Student: The target is an SseB-like type III secretion system protein from Microbacterium, perhaps only one domain of it. Its sequence is: MIAIRHVDDPEFVVALPSDEMDDAARWDWARGAVADTASRHGADAVRSDLAVEFAARAQAKISGEGAAGVLLYVPSWRVWTAVRVAVSDLEPTPQEVEAFVRPAALLPPQVRVTPELPIGRGASSTVLVSADPALGAVRWLFVPPGRGIRVDITPVTAPAVTATAALTEVFLSTVRIEGVDGARSAAFEPERLASPPDLEGRSWPEWAS
The parent sequence at the outset is a 79-residue minibinder: MVKLTKREKAVIKVAFNKVLIFMRMLAHFIKDKKKLKKVKKIYKKYKKLYKKFSDLSDDEIVEVYEKASKDLKEIVENN

A model of the two together, with the target as the first chain:
Amino acid sequence: MIAIRHVDDPEFVVALPSDEMDDAARWDWARGAVADTASRHGADAVRSDLAVEFAARAQAKISGEGAAGVLLYVPSWRVWTAVRVAVSDLEPTPQEVEAFVRPAALLPPQVRVTPELPIGRGASSTVLVSADPALGAVRWLFVPPGRGIRVDITPVTAPAVTATAALTEVFLSTVRIEGVDGARSAAFEPERLASPPDLEGRSWPEWAS
Amino acid sequence: MVKLTKREKAVIKVAFNKVLIFMRMLAHFIKDKKKLKKVKKIYKKYKKLYKKFSDLSDDEIVEVYEKASKDLKEIVENN
Repeated sequence: MIAIRHVDDPEFVVALPSDEMDDAARWDWARGAVADTASRHGADAVRSDLAVEFAARAQAKISGEGAAGVLLYVPSWRVWTAVRVAVSDLEPTPQEVEAFVRPAALLPPQVRVTPELPIGRGASSTVLVSADPALGAVRWLFVPPGRGIRVDITPVTAPAVTATAALTEVFLSTVRIEGVDGARSAAFEPERLASPPDLEGRSWPEWAS
Repeated sequence: MVKLTKREKAVIKVAFNKVLIFMRMLAHFIKDKKKLKKVKKIYKKYKKLYKKFSDLSDDEIVEVYEKASKDLKEIVENN
């Protein structure tokens, strides 16, 4: 397992334990995570009955997948998301790259080049997960030589995605991965993956009609 | 008066682009023609501001992003 380090701003981030936990320990941990968030942001910052369940499920998923992850609190929307960071010691194929940045979705995902991060320059993909309720998600892909770094968030209400993605990128700026210095595989060109910048009617044919 | 670092401006520009992306995506599912016309007008306004992002002052960047986010929230809540 490749070592992943991150520096968690306690105002926004609660680390998900990577160890497997029994149910009692998981729920005790989840209640503590919610209490910590409420202490920092006020008792109404999280809906405690749903937030405890969300935190517990996120921990179970991260430990079960052998991934690293955090709970990210988004104060402007009073919501949590789970940020998952999965590192492979095998470089993704072009087909795997495409499948990750353009998953099957209601509308074509919108792919952009990320800002420069310590783990490198990559591609972010913005996905409409559901139209009703309106839910969105973002994925990030980085491809250093010989590695694949896949990042995603648990979907949030579409308006909250913007703040959520911004805070996730702040979190990603703290991520350090053993053997990753920001170099990019020669085969990985995120600029060629990016969706056209033109958001006018040509990329939106139903409006034109 | 707001002062933004170069990195903060870049982060807000990315966030503002995502607001536009979701406005466009959600408009695809709006059945009410009057509401759709309103959403298209709002989208076009913010798209013009996004194209001129580098010309906006720090105060304008924050104001435009906050207003765009609020409008997206209203589109979602009134759907």
What does the site look like?

Tutor: The binder's helix 1 supplies most of the interface, with helices 2 and 3 alongside. On the target, strand residues such as Gln110, Thr126 and Leu128, together with Leu107, Ala158 and Val161, make a largely nonpolar surface. Helix residues Thr162, Ala165, Ala166 and Glu169 add a more mixed patch. Loops bring Trp204 and Trp207, with the acidic Asp198 and Glu200 nearby. All the structures and binding effects we discuss are computed, not measured, so whether any design really binds is unknown.

Student: The first round joins L36M + V76K. Leu36 is in helix 2 and Val76 in helix 3. What happens?

Tutor: The pair far underperforms the parent sequence in silico, so the parent stays. Leu36 has no steady target contact, while Val76 sits against the target's Ala134 and Pro159. The variant's pose is too uncertain to read new contacts. A likely reason is that Lys76 brings charge to a nonpolar spot, but the two mutations aren't separated.

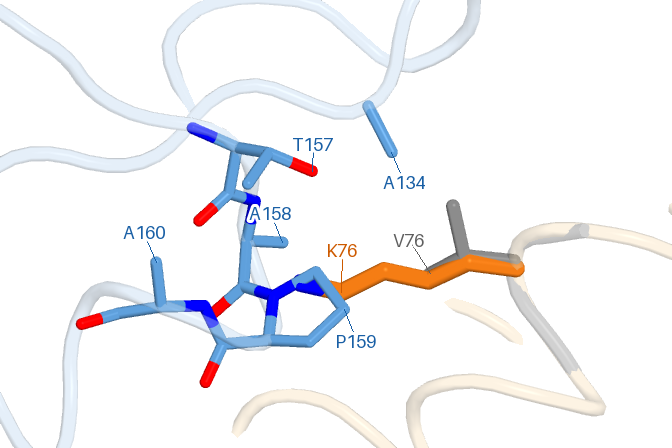
V76K laid onto the earlier design's pose, near the target's Ala134 and Pro159, with the old side chain gray, the new one orange and target residues blue. These views use one predicted model apiece and draw its polar contacts as dashes; some don't hold up in repeat predictions, and the text doesn't count them.

Student: Next, F29L + Y43F. Phe29 is in helix 1 and Tyr43 in helix 2. Both new residues are still nonpolar, so how does it fare?

Tutor: It underperforms in silico, and the parent sequence is kept. Phe29 touches the target's Leu106, Leu107, Leu128 and Ala131. Tyr43 hydrogen-bonds to the backbone of Leu199 and lies against Leu199, Trp204 and Trp207. Neither replacement is placed reliably. Leucine is smaller than phenylalanine, and Phe43 lacks tyrosine's hydroxyl, so either loss may contribute.

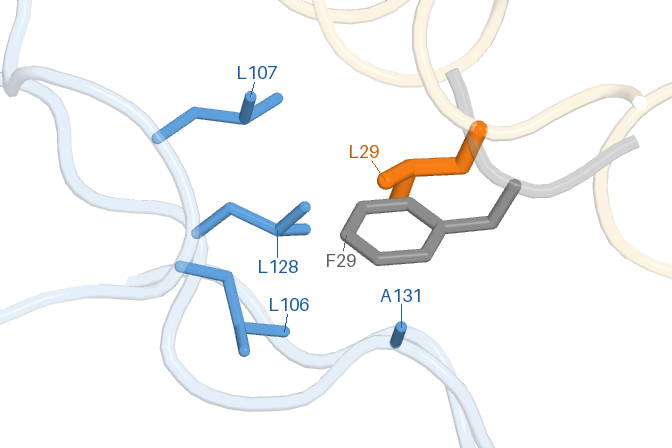
F29L beside the target's Leu106, Leu107, Leu128 and Ala131.

Student: Now a single mutation in helix 2, K40Q. What does Lys40 do, and can glutamine replace it?

Tutor: Not according to the predictions: K40Q underperforms in silico, leaving the parent sequence in place. Lys40 rests against the target's Trp207. Glutamine is shorter and uncharged, which may weaken that contact, though without a dependable pose for Gln40 this is only an inference.

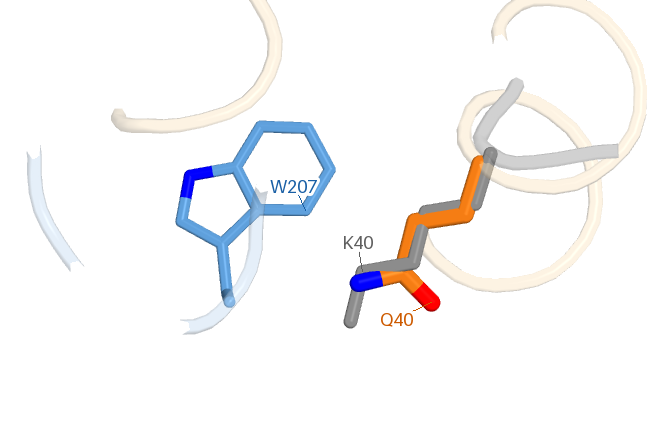
K40Q beside the target's Trp207.

Student: The following round changes neighbours in helix 1, M25I + L26F. What is the result?

Tutor: In silico the pair falls far below the parent sequence, which is retained. Met25 contacts the target's Leu107 and Leu128, and Leu26 contacts Leu128 and Ala134. Both new side chains are nonpolar too, so polarity isn't the issue. Their changed shapes may fit less well, but the model gives no firm placement to confirm it.

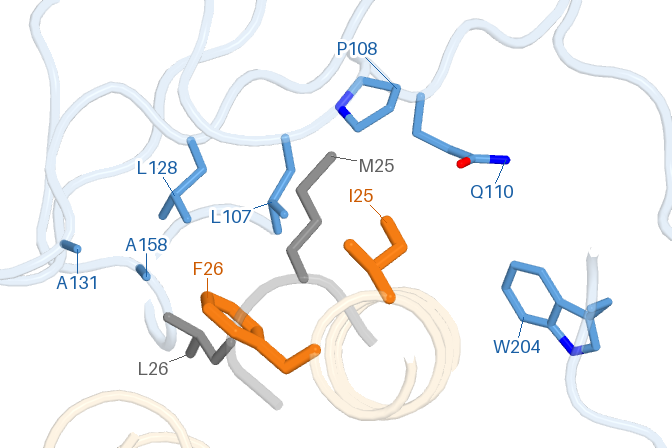
M25I and L26F near the target's Leu107, Gln110, Leu128 and Ala131.

Student: And I21M, also in helix 1? That seems a gentle swap.

Tutor: Gentle or not, it underperforms in silico, and the parent sequence carries on. Ile21 touches the target's Gln110 and Thr126. Methionine is nonpolar as well, and its contacts can't be read with confidence, so the available contacts don't explain the drop.

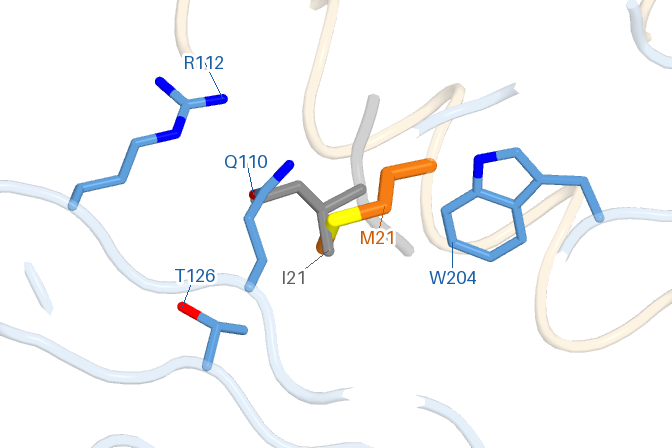
I21M near the target's Gln110, Arg112 and Thr126.

Student: The next round tests L26F by itself. Does that clarify the earlier pair?

Tutor: Partly. L26F alone underperforms in silico, so the parent sequence is unchanged. The drop is smaller than for M25I + L26F, which suggests that M25I adds a penalty of its own in that pair. Phenylalanine is bulkier than leucine and may crowd the contacts with Leu128 and Ala134, although Phe26 has no reliable pose.

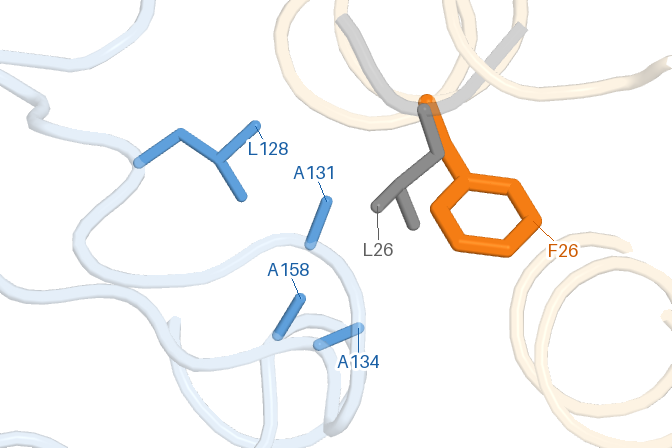
L26F near the target's Leu128, Ala131 and Ala134.

Student: Then K47R in helix 2. Lys47 sits near acidic residues, and arginine is also positive. How do they compare?

Tutor: K47R roughly matches the parent sequence in silico, and the parent is not replaced. Lys47 makes salt bridges with the target's Asp198 and Glu200, hydrogen-bonds to the backbone of Leu199, and lies against Leu199 and Glu200. Arg47 keeps only the Leu199 contact, while Met25 gains one with Gln110. Keeping a positive charge near the acids may be why the prediction holds level.

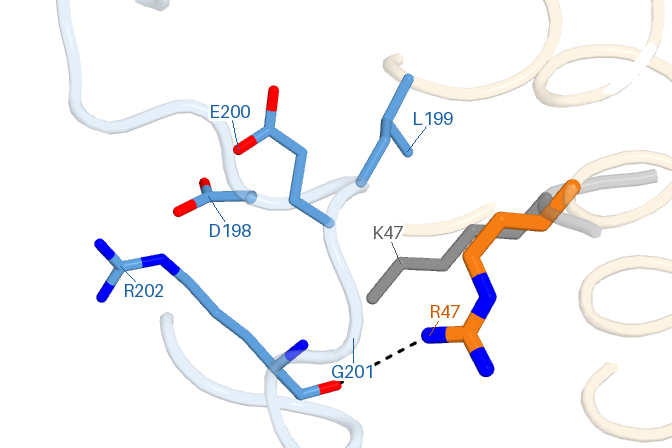
K47R near the target's Asp198, Leu199 and Glu200.

Student: K18G is next. What does Lys18, in helix 1, contribute that glycine would not?

Tutor: K18G far underperforms in silico, so the parent sequence stays. Lys18 lies against the target's Val138 and Ala165. Glycine has no side chain to make such contacts, and it tends to loosen a helix. Either could account for the fall, and the variant's pose is not dependable enough to choose.

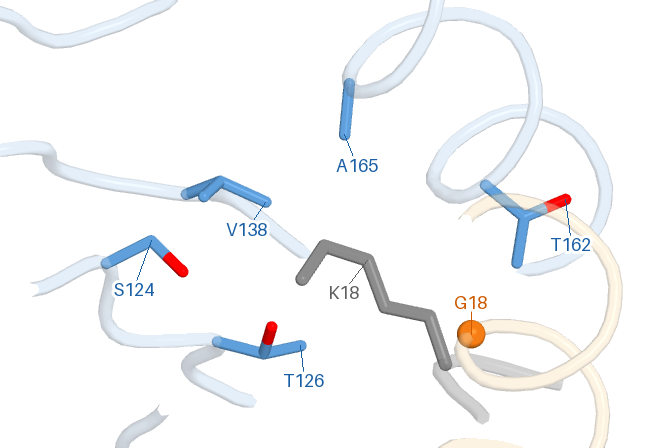
K18G near the target's Val138, Thr162 and Ala165.

Student: The same position takes proline in K18P + L72K, with Leu72 in helix 3. How does that pair do?

Tutor: Far worse than the parent sequence in silico, and the parent is kept. Lys18 has the contacts just described, and Leu72 touches the target's Pro159. Proline tends to disrupt a helix, while Lys72 puts charge at a nonpolar contact. Both are plausible causes, but they were changed together and neither is confidently placed.

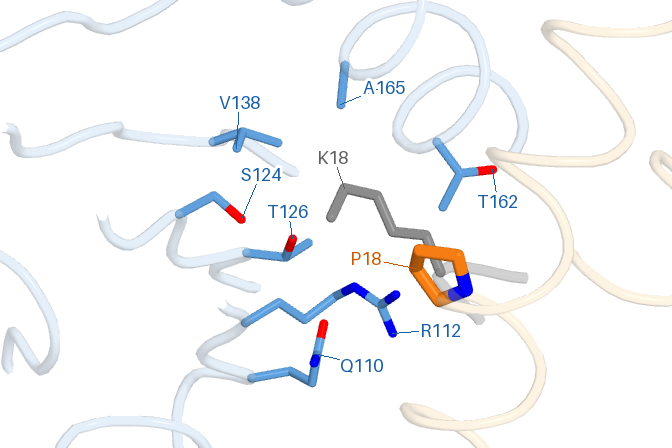
K18P near the target's Val138, Thr162 and Ala165.

Student: What about F22E, in the middle of helix 1?

Tutor: This mutation far underperforms in silico; the parent sequence remains. Phe22 has a broad set of contacts with the target: Thr126, Val127, Leu128, Gly136, Ala158 and Val161. Glutamate replaces an aromatic ring with a negative charge among mostly nonpolar neighbours, which probably explains the result, even though no trustworthy pose is available.

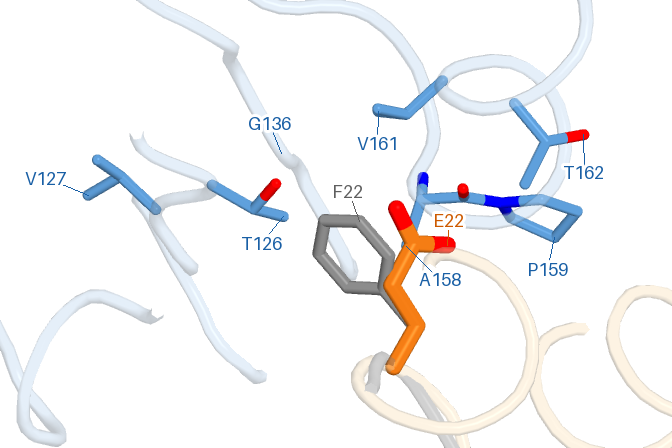
F22E laid onto the earlier design's pose, near the target's Thr126, Val127, Gly136, Ala158 and Val161.

Student: N17K + K47N moves a lysine out of helix 2 and puts one into helix 1. Does the placement matter?

Tutor: The predictions suggest it does: the pair far underperforms the parent sequence in silico, and the parent holds. Asn17 hydrogen-bonds to the target's Arg112, where a lysine would bring like charge. Asn47 gives up the positive charge near Asp198 and Glu200. Both changes look unfavourable on charge grounds, but their shares can't be divided, and neither new contact is modelled reliably.

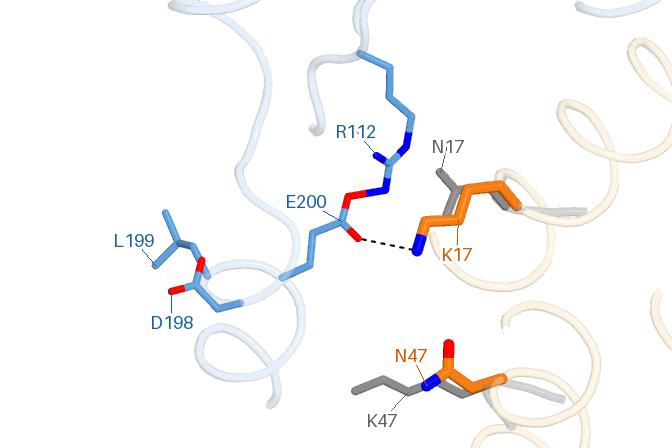
N17K and K47N near the target's Arg112, Asp198, Leu199 and Glu200.

Student: Next comes H28R + Y43F. His28 in helix 1 lies near Glu206, so arginine might find a partner there. Does it?

Tutor: No such partnership can be confirmed, and the pair underperforms in silico. The parent sequence stays. His28 touches the target's Leu107 and Glu206, while Tyr43 has its hydrogen bond to Leu199's backbone and its tryptophan contacts. Losing Tyr43's hydroxyl may matter, as Y43F was also in an earlier underperforming pair, but it is never tested alone.

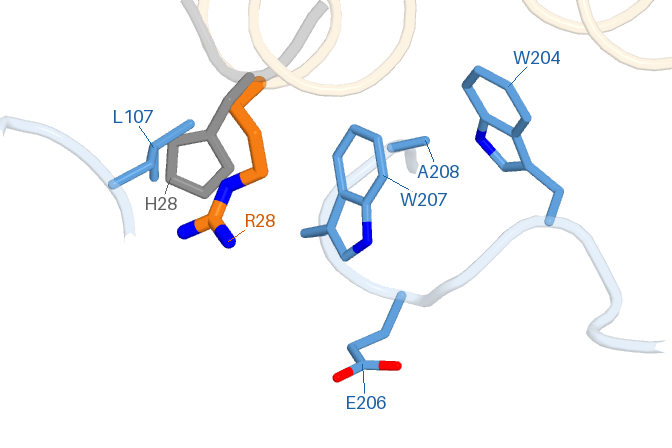
H28R near the target's Leu107, Trp204, Glu206 and Trp207.

Student: M25P puts proline in helix 1. What do the predictions say?

Tutor: It far underperforms in silico, with the parent sequence retained. Met25's contacts with Leu107 and Leu128 call for a nonpolar side chain, and proline is nonpolar. The likelier problem is its tendency to break a helix, though the variant's pose is too uncertain to show this.

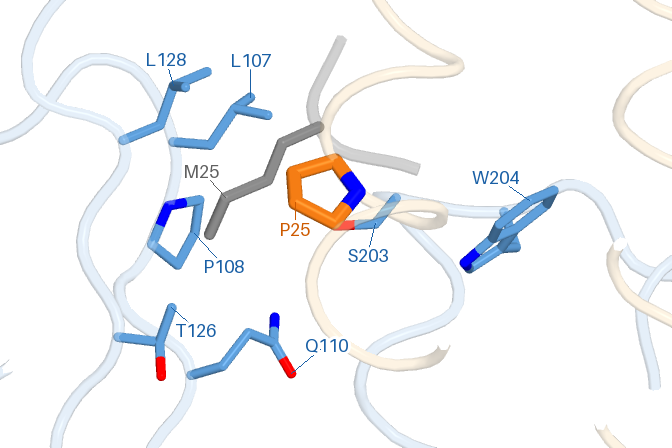
M25P near the target's Leu107, Gln110 and Leu128.

Student: Now K18Y + Y65F: an aromatic arrives in helix 1, and Tyr65 in helix 3 loses its hydroxyl. What is the outcome?

Tutor: The pair far outperforms in silico and becomes the new parent sequence. Lys18 touched only Val138 and Ala165. Tyr18 contacts both, adds Thr126 and Thr162, and hydrogen-bonds to Glu169. Phe65 loses Tyr65's hydrogen bond and contact with Thr162. Elsewhere, Val14 gains Ala166 and Arg24 a hydrogen bond to Gln110, while Asn17 loses its bond to Arg112. The larger, partly polar Tyr18 probably helps, but the pair doesn't isolate it.

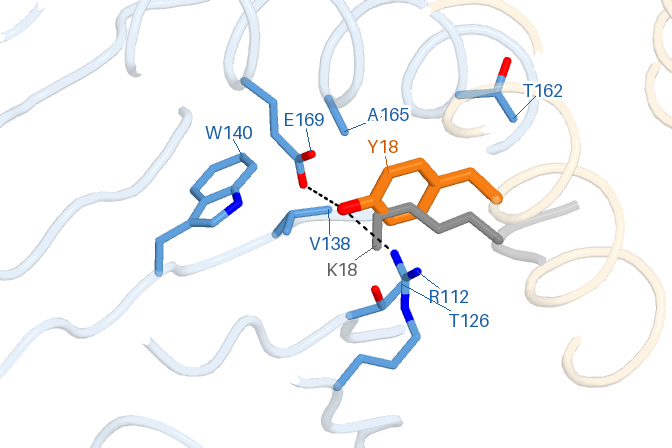
K18Y near the target's Thr126, Val138, Thr162, Ala165 and Glu169.

Student: From that new parent, V14S makes a helix 1 residue smaller and polar. Better or worse?

Tutor: Better: V14S outperforms in silico and is carried forward. Val14 touches the target's Ala166. Ser14 keeps that contact and adds a hydrogen bond to Glu169, so its polarity may suit this mixed patch. Arg24 also gains a contact with Asp198, while His28 loses one with Trp207.

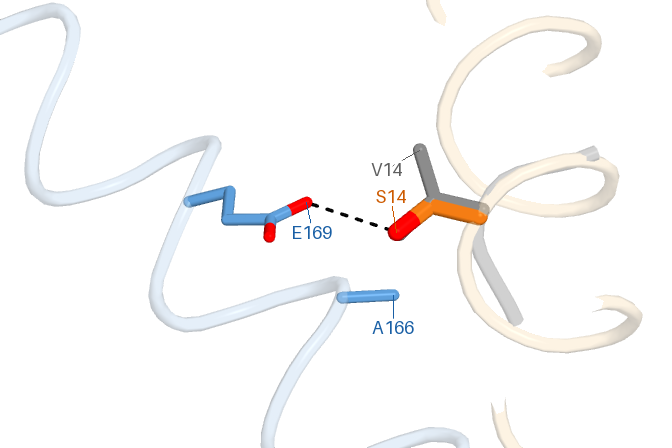
V14S near the target's Ala166 and Glu169.

Student: The next round is Y18R + F65Y. It changes position 18 again and restores the original Tyr65. Where does that leave us?

Tutor: With another new parent sequence, since the pair outperforms in silico. Arg18 forms a salt bridge with Glu169 and hydrogen bonds to Ser124 and Thr126, while touching Thr126, Val138, Thr162 and Ala165. Tyr65 regains its bond to Thr162 and adds one to the backbone of Ala163. Arginine's charge beside Glu169 is a likely help, but credit is shared with Tyr65. Arg7 and Ala10 gain contacts, whereas Ser14 loses both of its own.

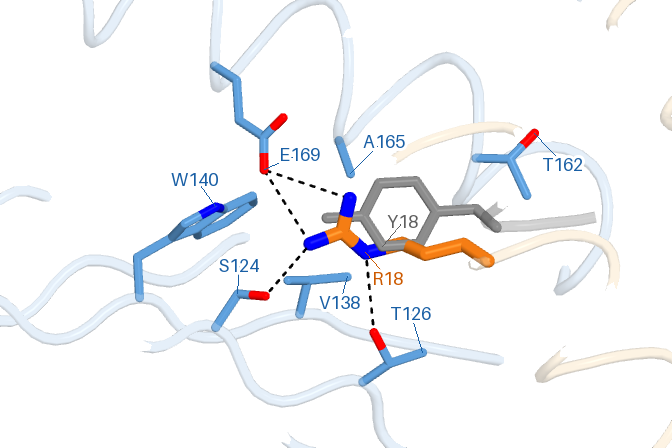
Y18R near the target's Ser124, Thr126, Val138, Thr162 and Glu169.

Student: A15I + Y65M adds bulk in helix 1 and removes Tyr65 again. What follows?

Tutor: A far poorer prediction: the pair far underperforms in silico, and the parent sequence stays. Ala15 only grazes the target's Thr162 and Ala166, and Ile15 contacts both more fully. Met65, however, loses the hydrogen bonds to Thr162 and Ala163's backbone, and contacts from Arg7 and Ala10 vanish too. Met65's inability to replace those polar links may contribute, but A15I can't be cleared.

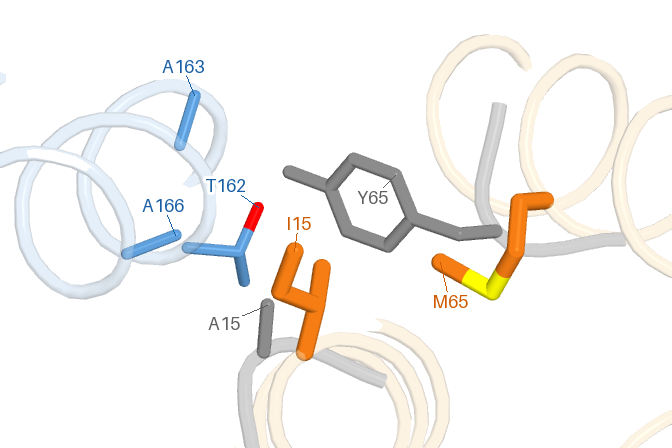
A15I and Y65M near the target's Thr162, Ala163 and Ala166.

Student: And V11A + R24Y, both in helix 1?

Tutor: It underperforms in silico, so the parent sequence is unchanged. Val11 touches the target's Pro115, Ala166 and Glu169, whereas the smaller Ala11 has no steady contact. Arg24 makes a salt bridge with Asp198 and a hydrogen bond to Leu199's backbone, and Tyr24 keeps only a Trp204 contact. Lost bulk and lost charge are both plausible reasons, with no way to apportion them.

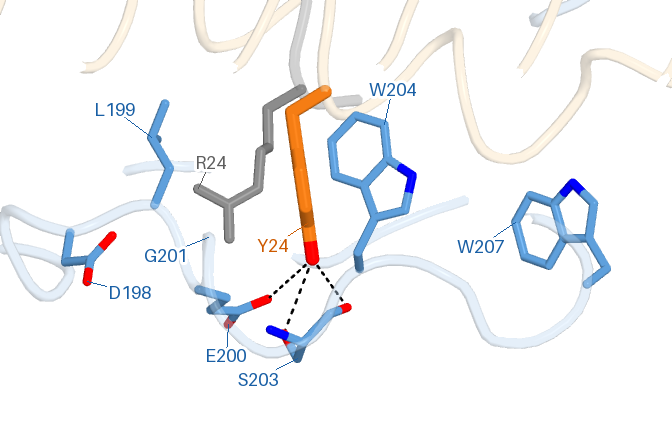
R24Y near the target's Asp198, Leu199 and Trp204.

Student: Which design stands at the end?

Tutor: The one from Y18R + F65Y. It is far ahead of the starting design in silico, and differs from it only by V14S and K18R: MVKLTKREKAVIKSAFNRVLIFMRMLAHFIKDKKKLKKVKKIYKKYKKLYKKFSDLSDDEIVEVYEKASKDLKEIVENN

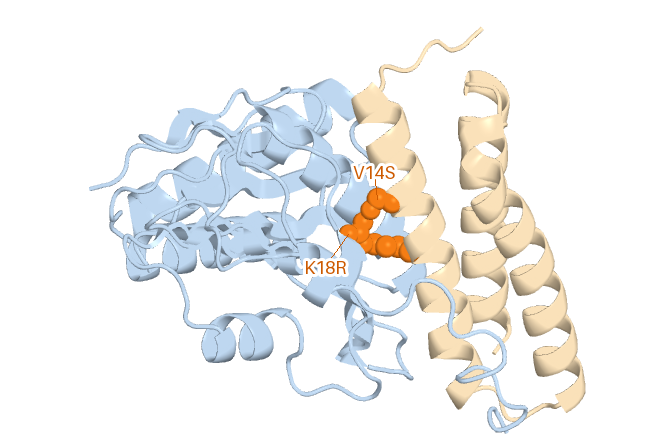
The whole final complex, with the target pale blue, the binder pale orange, and the side chains that differ from the start as orange spheres.

Student: So what does this target want from a binder?

Tutor: The predictions favor a nonpolar face on helix 1. Phe22 is the clearest case, since a negative charge there does great predicted harm. Ile21, Met25 and Leu26 also do better than the replacements tried, even nonpolar ones, so shape seems to count. Phe29 probably belongs with them, though it was tested only in a pair.

Position 18 favors a long or large side chain that reaches Glu169 while covering Thr162 and Ala165. Tyrosine and then arginine serve in the improved designs, each alongside a change at 65. Serine at 14 is favored too, but its direct contacts are absent from the final model, so its role there is unclear.

Around the acidic loop, positive charge looks useful: Lys47 or Arg47, and Arg24 beside Asp198. Lys40 is preferred over glutamine near the tryptophans. Tyrosine seems a sensible choice at 43 and 65, with some doubt: Phe65 appeared in one improved pair, and neither position was changed alone.

As for what to avoid, the predictions speak against glycine at 18 and proline at 25, within helix 1, and against charge facing nonpolar patches. That last warning is firm at 22 and more tentative at 72 and 76, where lysine came with other mutations.